The target is a bacterial transforming growth factor-induced protein-like protein.

Target sequence: MRRIAFGLIGTAMFATAGSAMAANIVQTAEQAGSFTTLLAAAQAAGLADALSGPGPLTVFAPTDEAFAALPEGTVENLLKPENKDQLVAVLSYHVVGSQITSDMIAEGTTEVETLKASGDRAIMVTRTAAGVTVDGATVVSADIRADNGVIHVIDKVILPSD

Starting binder sequence: QPSREAMKQRVDDLQYTYLRALIASVRALKRGRSPEEAMREVREMFRELERDPELRPYVPEFRRQFLRDFYAVLRRLARERQQ

Structure prediction before any mutation:
């Protein structure tokens, strides 16, 4: 766990003592190594505690490459400290308050409510023979289990319309 | 000791700088830039933090953690090119 300090930046620029228990979503994403940006963003938005808390949760987790593909203007806007509420909205749009494994996703399009507080709160989960998409982002790896939920890896950051 | 609100603002400044640095460096690497080129903008970002006396004590640890993450990304991208 050489990289757990990344999850520490927001809570603790202070070390966190690890427990020898099952890994929650934050710890699982840290161990996977592809979600450094997501975890840093969750800390900046004040969402890391929720992702470490009791579940069940489903996180549609963009990779570091997915964040790097955002337009520079979008990144500049989201990372203004005065726009913290917008960062919270985007990140909570990736989180569902129930456990959705891939075998629970019916063929066709299903509207799924996220933890975003208001406005455009729902994501469109689409299953076809070709795979699963979420608001047009492709699920490239599904059903990563954590003790408080499940992670699905997506190849784009999904953005609410509002 | 600063107020609770002032403390949250300083933590936010570090976290947003880390985010900007990480996103910019991954983008540069994906565009084929060298590790040195990808790090150039990042160094200035951390240098700006060092000018704030209240943030300065935290910058060395943040920089070390960023470098570990940066090289992890670099190694991952190198493996992808060989596939």
């Amino acid at each position: 766990m050489r990289r757990i300090a990344f999850g520490l930046i927001g809570t603790a620029m202070f070390a966190t003592a690890g427990s020898a228990m099952a890994a929650n979503i934050v710890q699982t994403a840290e161990q996977a190594g592809s979600f450094t940006t997501l975890l840093a963003a969750a800390q900046a938005a004040g969402l890391a505690d929720a992702l470490s808390g009791p579940g069940p949760l489903t996180v549609f987790a963009p990779t570091d490459e997915a964040f790097a593909a955002l337009p520079e203007g979008t990144v500049e806007n989201l990372l203004k400290p005065e726009n913290k509420d917008q960062l919270v909205a985007v990140l909570s749009y990736h989180v569902v308050g129930s456990q959705i494994t891939s075998d629970m996703i019916a063929e066709g399009t299903t509207e799924v409510e996220t933890l975003k507080a208001s406005g455009d709160r729902a994501i469109m989960v689409t299953r076809t023979a070709a795979g699963v998409t979420v608001d047009g982002a492709t699920v490239v790896s599904a059903d990563i289990r954590a003790d408080n939920g499940v992670i699905h890896v997506i190849d784009k950051v999904i953005l609410p319309s509002d | 000791q600063p107020s609770r609100e002032a403390m949250k603002q300083r933590v936010d400044d570090l976290q947003y700088t880390y985010l900007r640095a990480l996103i910019a460096s991954v983008r540069a690497l994906k565009r084929g830039r060298s590790p040195e080129e990808a790090m150039r903008e990042v160094r200035e970002m951390f240098r700006e933090l060092e000018r704030d006396p209240e943030l300065r004590p935290y910058v060395p640890e943040f920089r070390r953690q960023f470098l570990r993450d940066f090289y992890a990304v670099l190694r991952r991208l190198a493996r992808e090119r060989q596939q």

All structures and binding outcomes here are predictions from modeled complexes, not measurements.

## Variant 1: L19V and F62M

L19, in the binder's first helix, lies against target T37, A40, A41 and L79. F62, in its third helix, has no consistent partner on the target.

Against the target, this form is predicted to perform far worse than its parent, the starting design, which is kept. No reliable bound arrangement emerges, so there are no new contacts to inspect. Valine shortens one side chain and methionine replaces the ring of the other, but their effects cannot be separated here.

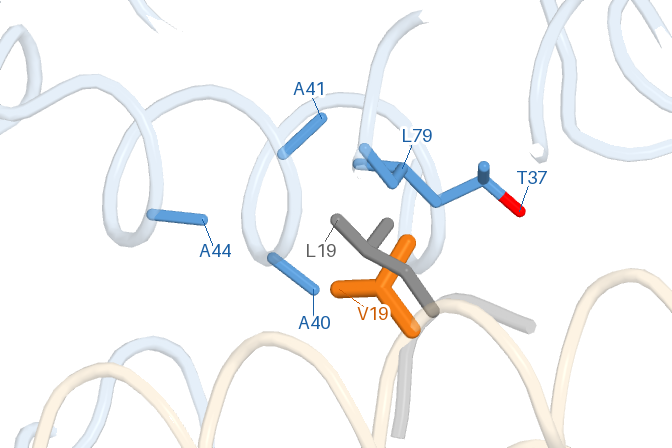
Binder edit L19V beside target T37, A40, A41 and L79, with the old side chain gray, the new one orange and target residues blue. Only one of the repeated predictions is pictured each time, with dashes for its possible hydrogen bonds; the description keeps to bonds found in a majority of the models.

## Variant 2: R31N and F62N

Binder R31, in helix 1, forms a salt bridge with target E72, while binder F62 makes no lasting contact. Both become asparagine.

If these edits are made, the binder is expected to bind far worse, and neither is kept. Its position on the target becomes uncertain. The lost charge pair may matter. Both variants so far also remove F62, whose ring could support the binder's own fold, though neither isolates that edit.

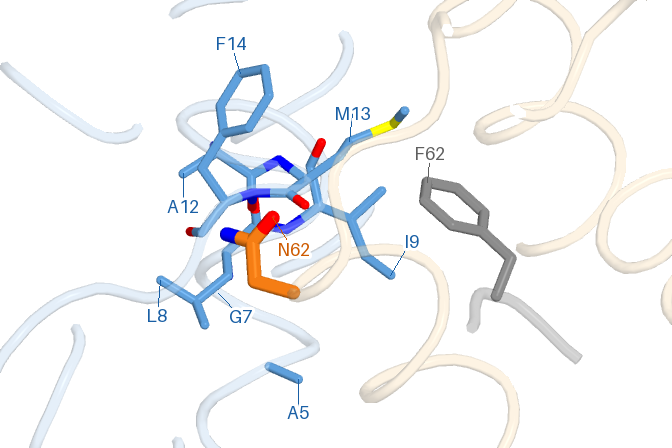
Binder edit F62N, overlaid on the parent's pose, near target A5, L8, I9 and F14.

## Variant 3: Q9R

Binder Q9, in helix 1, only grazes P81 in a target loop.

Given Q9R, the variant is expected to surpass the parent in binding, and it becomes the new parent. R9 has no steady partner, but binder Y58 in helix 3 now rests against target I4. The contacts at the edited position do not explain the gain.

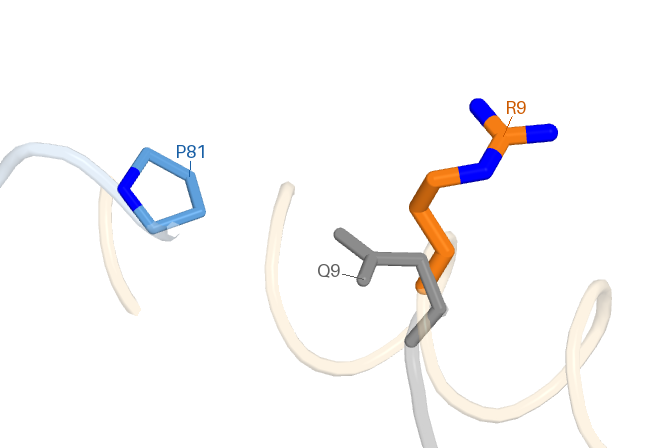
Binder edit Q9R with target P81.

## Variant 4: R33E

R33 sits in a binder loop and has no regular contact with the target. The edit reverses its charge.

In brief, the prediction for R33E is much worse, and the parent stands. The complex has no dependable geometry, and contacts offer no explanation. One possibility is that a less positive binder is a poorer match for a site bearing target D64, E65 and E72.

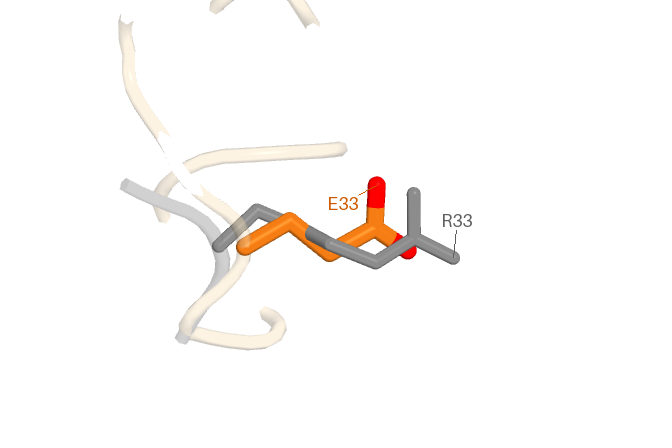
Binder edit R33E, with no target residue near enough to draw.

## Variant 5: D13W and V26N

Both positions are in binder helix 1. D13 brushes target P81, and V26 packs against target D64 and A68.

With these edits in place, the binder is predicted to underperform the parent by a wide margin, so both are dropped. W13 finds no steady partner, and N26 only skims target T37, D64 and A68. Binder Y16 trades target L87 for K80, binder L22 loses target T37, and binder Y58 loses target I4. Polar asparagine may be a poor substitute for valine's compact nonpolar surface, though the bulky tryptophan could also contribute.

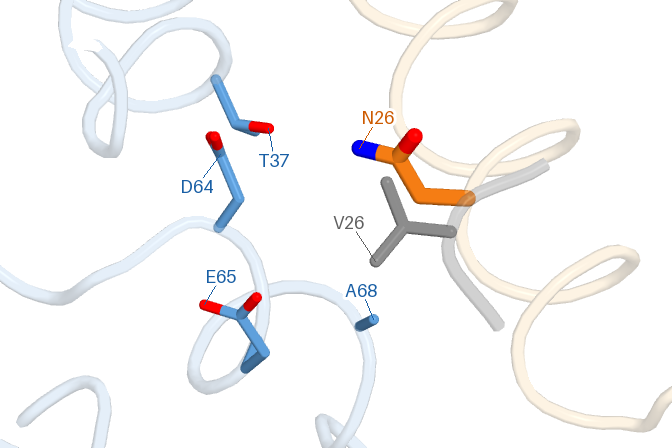
Binder edit V26N among target T37, D64, E65 and A68.

## Variant 6: L14I and L19K

In binder helix 1, L14 touches target F6, and L19 covers target T37, A40, A41 and L79.

Assuming the binder acquires both edits, the modeled complex is far less stable. The parent is retained. The variant cannot be placed with confidence, plausibly because lysine brings a charge into a largely nonpolar patch. Isoleucine, branched close to the backbone, may also suit the helix less well than leucine.

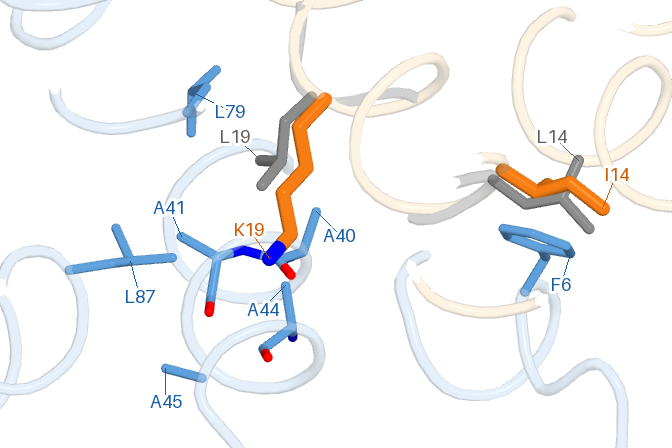
Binder edits L19K and L14I, overlaid on the parent's pose, with target F6, A40, A41 and L79.

## Variant 7: A72R and V73I

These neighbors lie in binder helix 3. A72 has no consistent contact, and V73 just reaches target D64.

This form is predicted to perform far better against the target than the parent, and both edits carry forward. I73 packs against target T36, while R72 lightly touches target E30, G33 and T36. Binder L22 loses target T37. Isoleucine's extra carbon probably fills space beside the threonine, and arginine may benefit from the nearby glutamate, but neither edit can be credited alone.

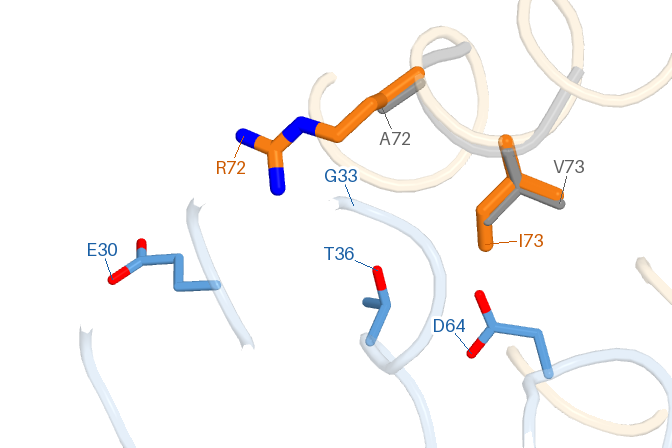
Binder edits A72R and V73I with target E30, G33, T36 and D64.

## Variant 8: D12L and R20E

In binder helix 1, D12 forms a salt bridge with target K84, and R20 leans on target L79.

If both edits are made, predicted binding is much poorer, and the parent stays. No convincing bound pose appears. Leucine cannot pair with the lysine's charge, and glutamate offers a shorter nonpolar stem than arginine while reversing the charge. Either change could account for the loss.

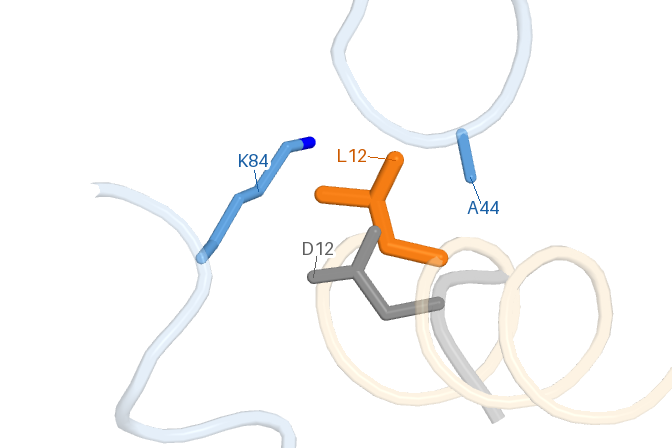
Binder edit D12L, overlaid on the parent's pose, near target A44 and K84.

## Variant 9: Y18I and L77N

Binder Y18 in helix 1 rests on target A40. Binder L77 in helix 3 lies against target E65.

Given this pair, the variant is expected to fall far short of the parent and is set aside. Its placement is too uncertain to assign contacts. Losing the tyrosine's broad ring and making the leucine position polar may weaken packing on both helices, and asparagine is also a poor helix former.

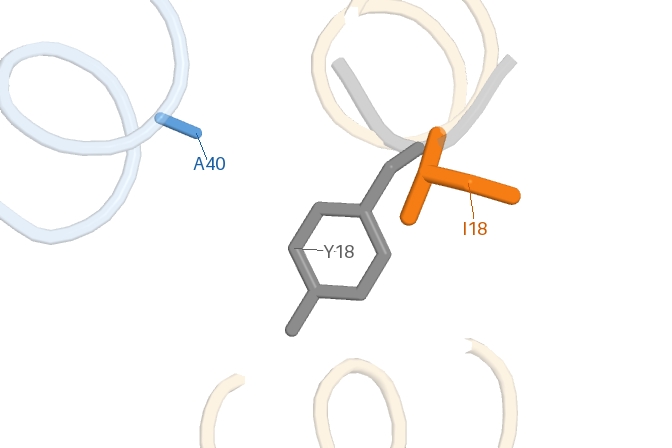
Binder edit Y18I, overlaid on the parent's pose, beside target A40.

## Variant 10: D13Y and L19V

Binder D13 still makes only glancing contact with target P81, and binder L19 still sits on target T37, A40, A41 and L79.

In a word, the predicted outcome is better, and this variant becomes the parent. Y13 now packs against target P81, as aromatic rings often do with proline. V19 gives up target T37 but keeps A40, A41 and L79.

L19V also appears in variant 1, so valine is evidently acceptable here in a suitable background. The earlier loss may stem from F62M or from the different parent. Whether valine helps or is merely tolerated remains open.

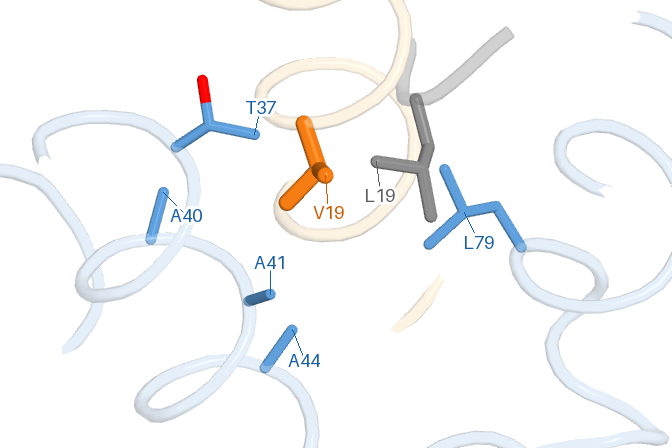
Binder edit L19V with target T37, A40, A41, A44 and L79.

## Variant 11: Q15I and A78R

Binder Q15, in helix 1, hydrogen-bonds to the backbone of target L8 and touches target A44. Binder A78, in helix 3, has no regular partner.

With these edits, the binder badly underperforms the parent in the prediction, and neither is adopted. The pose shifts: I15 meets target A40, while R78 stays unengaged. Binder Y16 leaves target A44, K80 and P81 for E76, binder Y18 gains target T36, and binder I23 gains target A68. Isoleucine's short, branched side chain may fit this spot poorly and displace the helix, although an effect of A78R cannot be excluded.

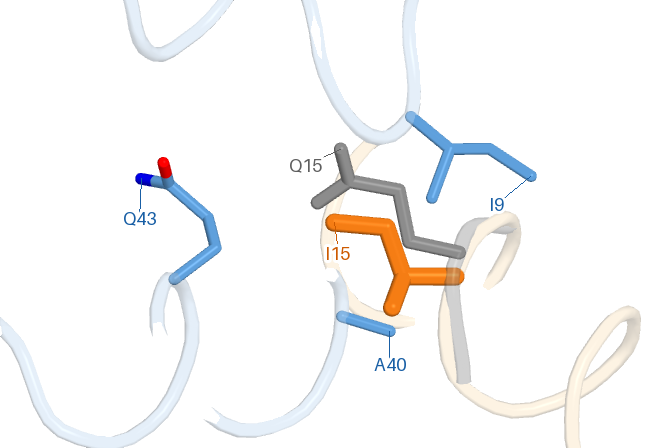
Binder edit Q15I, with the parent overlaid on the new pose, near target I9, A40 and Q43.

## Variant 12: Q15K and Y16M

Binder Q15 bridges the backbone of target L8 and target A44. Its helix 1 neighbor Y16 spreads across target A44, L79, K80, P81, K84 and L87.

Once the binder acquires both edits, the complex is predicted to be more stable, and both are kept. K15 loses the hydrogen bond but packs against target L8 and A44. M16 retains target A44, L79, K84 and L87 while releasing the loop residues K80 and P81.

The hydrogen bond therefore seems dispensable. Glutamine and lysine share a reach and flexibility that isoleucine lacks, and pliable methionine may fit the nonpolar patch well. Each edit's share of the gain is unknown.

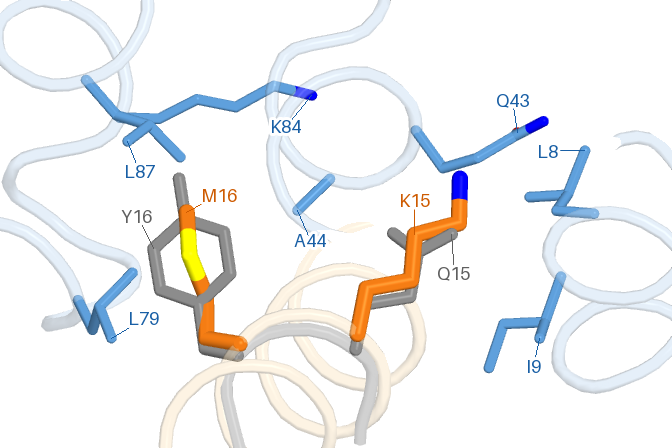
Binder edits Y16M and Q15K with target L8, A44, L79, K84 and L87.

## Variant 13: Y13M and E61L

Binder Y13 in helix 1 lies on target P81. Binder E61 in helix 3 makes no sustained contact.

Against the target, this form is predicted to perform about on a par with the parent, which remains in place. M13 keeps the contact with target P81, and L61 gains none. This suggests that the proline can be covered without an aromatic ring.

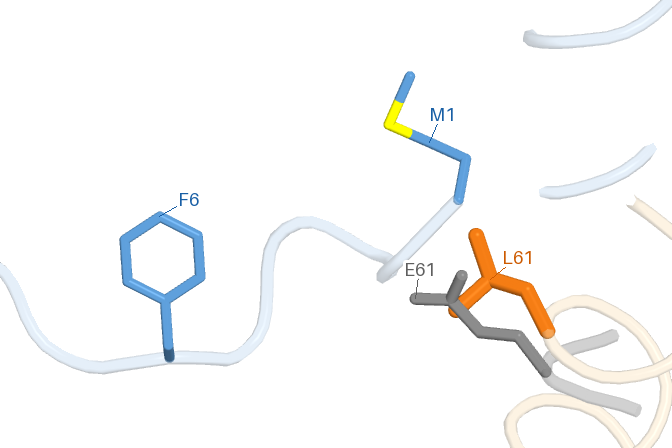
Binder edit E61L with target M1 and F6.

## Variant 14: V11Y and R76N

Binder V11, in helix 1, grazes target A5. Binder R76, in helix 3, hydrogen-bonds to the backbone of target G33, touches S34 and forms salt bridges with D64 and E65.

If these edits are made, the binder is expected to bind much more weakly, so both are discarded. Y11 has no steady contact. N76 keeps the backbone bond but loses the serine contact and the salt bridges. Binder R72 settles against target G33, and binder I73 loses target T36. The likeliest cost is that short, neutral asparagine leaves the acidic pair without its partner, though V11Y may add to it.

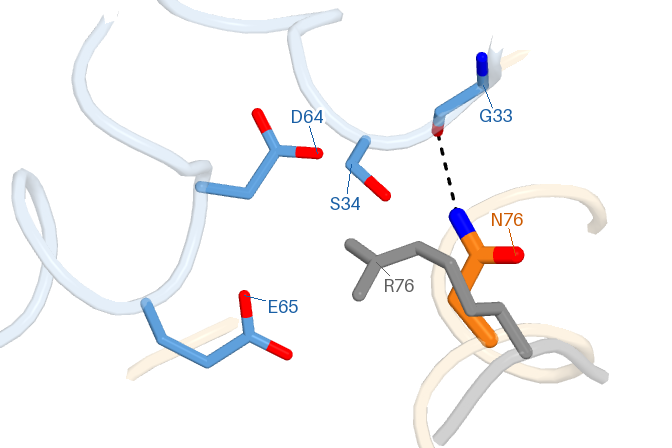
Binder edit R76N with target G33, S34, D64 and E65.

## Variant 15: M16S and I73Q

Binder M16 in helix 1 contacts target A44, L79, K84 and L87. Binder I73 in helix 3 rests on target T36.

With both edits in place, the binder is computed to trail the parent by a large margin, and the parent is unchanged. S16 touches only target L79 and hydrogen-bonds to its backbone. Q73 merely brushes target T36 and D64. Binder F62 gains target A5 and binder R72 gains target G33, while binder D12 stops packing against target K84. The new hydrogen bond apparently cannot repay the nonpolar packing lost at the two sites.

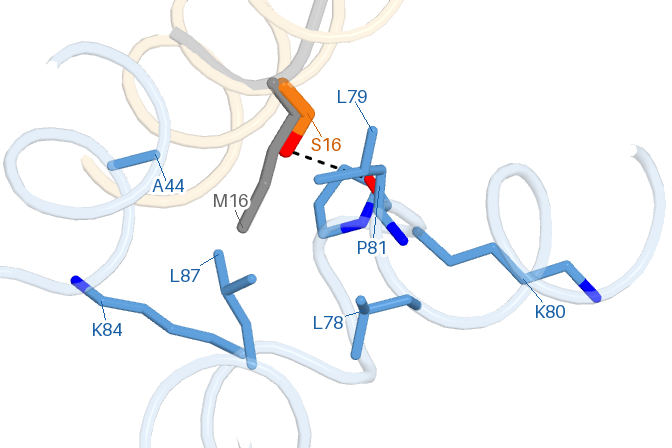
Binder edit M16S among target A44, L79, K84 and L87.

## Variant 16: Y18A and R27W

In binder helix 1, Y18 covers target A40. Binder R27, farther along, hydrogen-bonds to the backbone of target A68 and L70 and pairs with E72.

Given these edits, the variant is expected to bind far less well than the parent and is not carried forward. No trustworthy pose results. Tryptophan cannot reproduce arginine's charge and multiple hydrogen bonds, and alanine removes most of the tyrosine's surface. Both variants that replace Y18 fare poorly, but each carries a second edit.

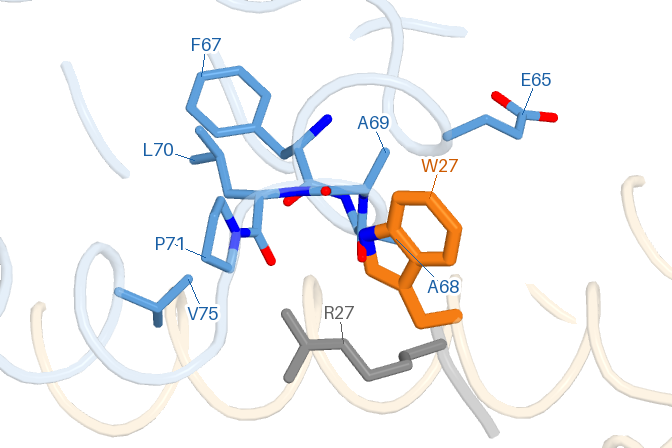
Binder edit R27W, overlaid on the parent's pose, near target F67, A68, L70 and V75.

## The final design

The best design is variant 12, which carries Q9R, D13Y, Q15K, Y16M, L19V, A72R and V73I. It is predicted to bind far better than the start, and its interface is modeled with confidence.

Final binder sequence: QPSREAMKRRVDYLKMTYVRALIASVRALKRGRSPEEAMREVREMFRELERDPELRPYVPEFRRQFLRDFYRILRRLARERQQ

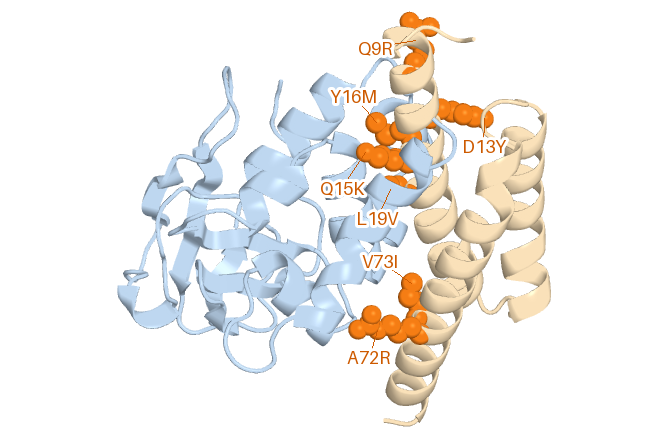
The whole final complex, with the target pale blue, the binder pale orange and side chains that differ from the start as orange spheres.

## What the target wants

The predictions favor nonpolar packing from binder helix 1 onto target A40, A41, A44, L79 and L87. That means methionine or tyrosine at binder position 16, valine or leucine at 19, tyrosine at 18, and a long, flexible side chain at 15. Tyrosine or methionine at 13 covers target P81. Binder I23, never edited, extends the packing to target T37, F67 and V75, while binder V26 meets target A68 and binder I73 meets target T36.

Around this core, they favor complementary charges: binder D12 with target K84, binder R27 with target E72, and binder R76 with target D64 and E65. Binder R72 adds a hydrogen bond to the backbone of target E30. The single edits also favor arginine at binder positions 9 and 33, although neither holds a steady contact.

The predictions disfavor polar replacements at the nonpolar packing positions, isoleucine at 15, removal of the salt-bridging side chains, and arginine-to-glutamate reversals. They also argue for keeping binder F62, which ends up against target I9. Most of these preferences come from paired edits, so the overall pattern is firmer than any single assignment.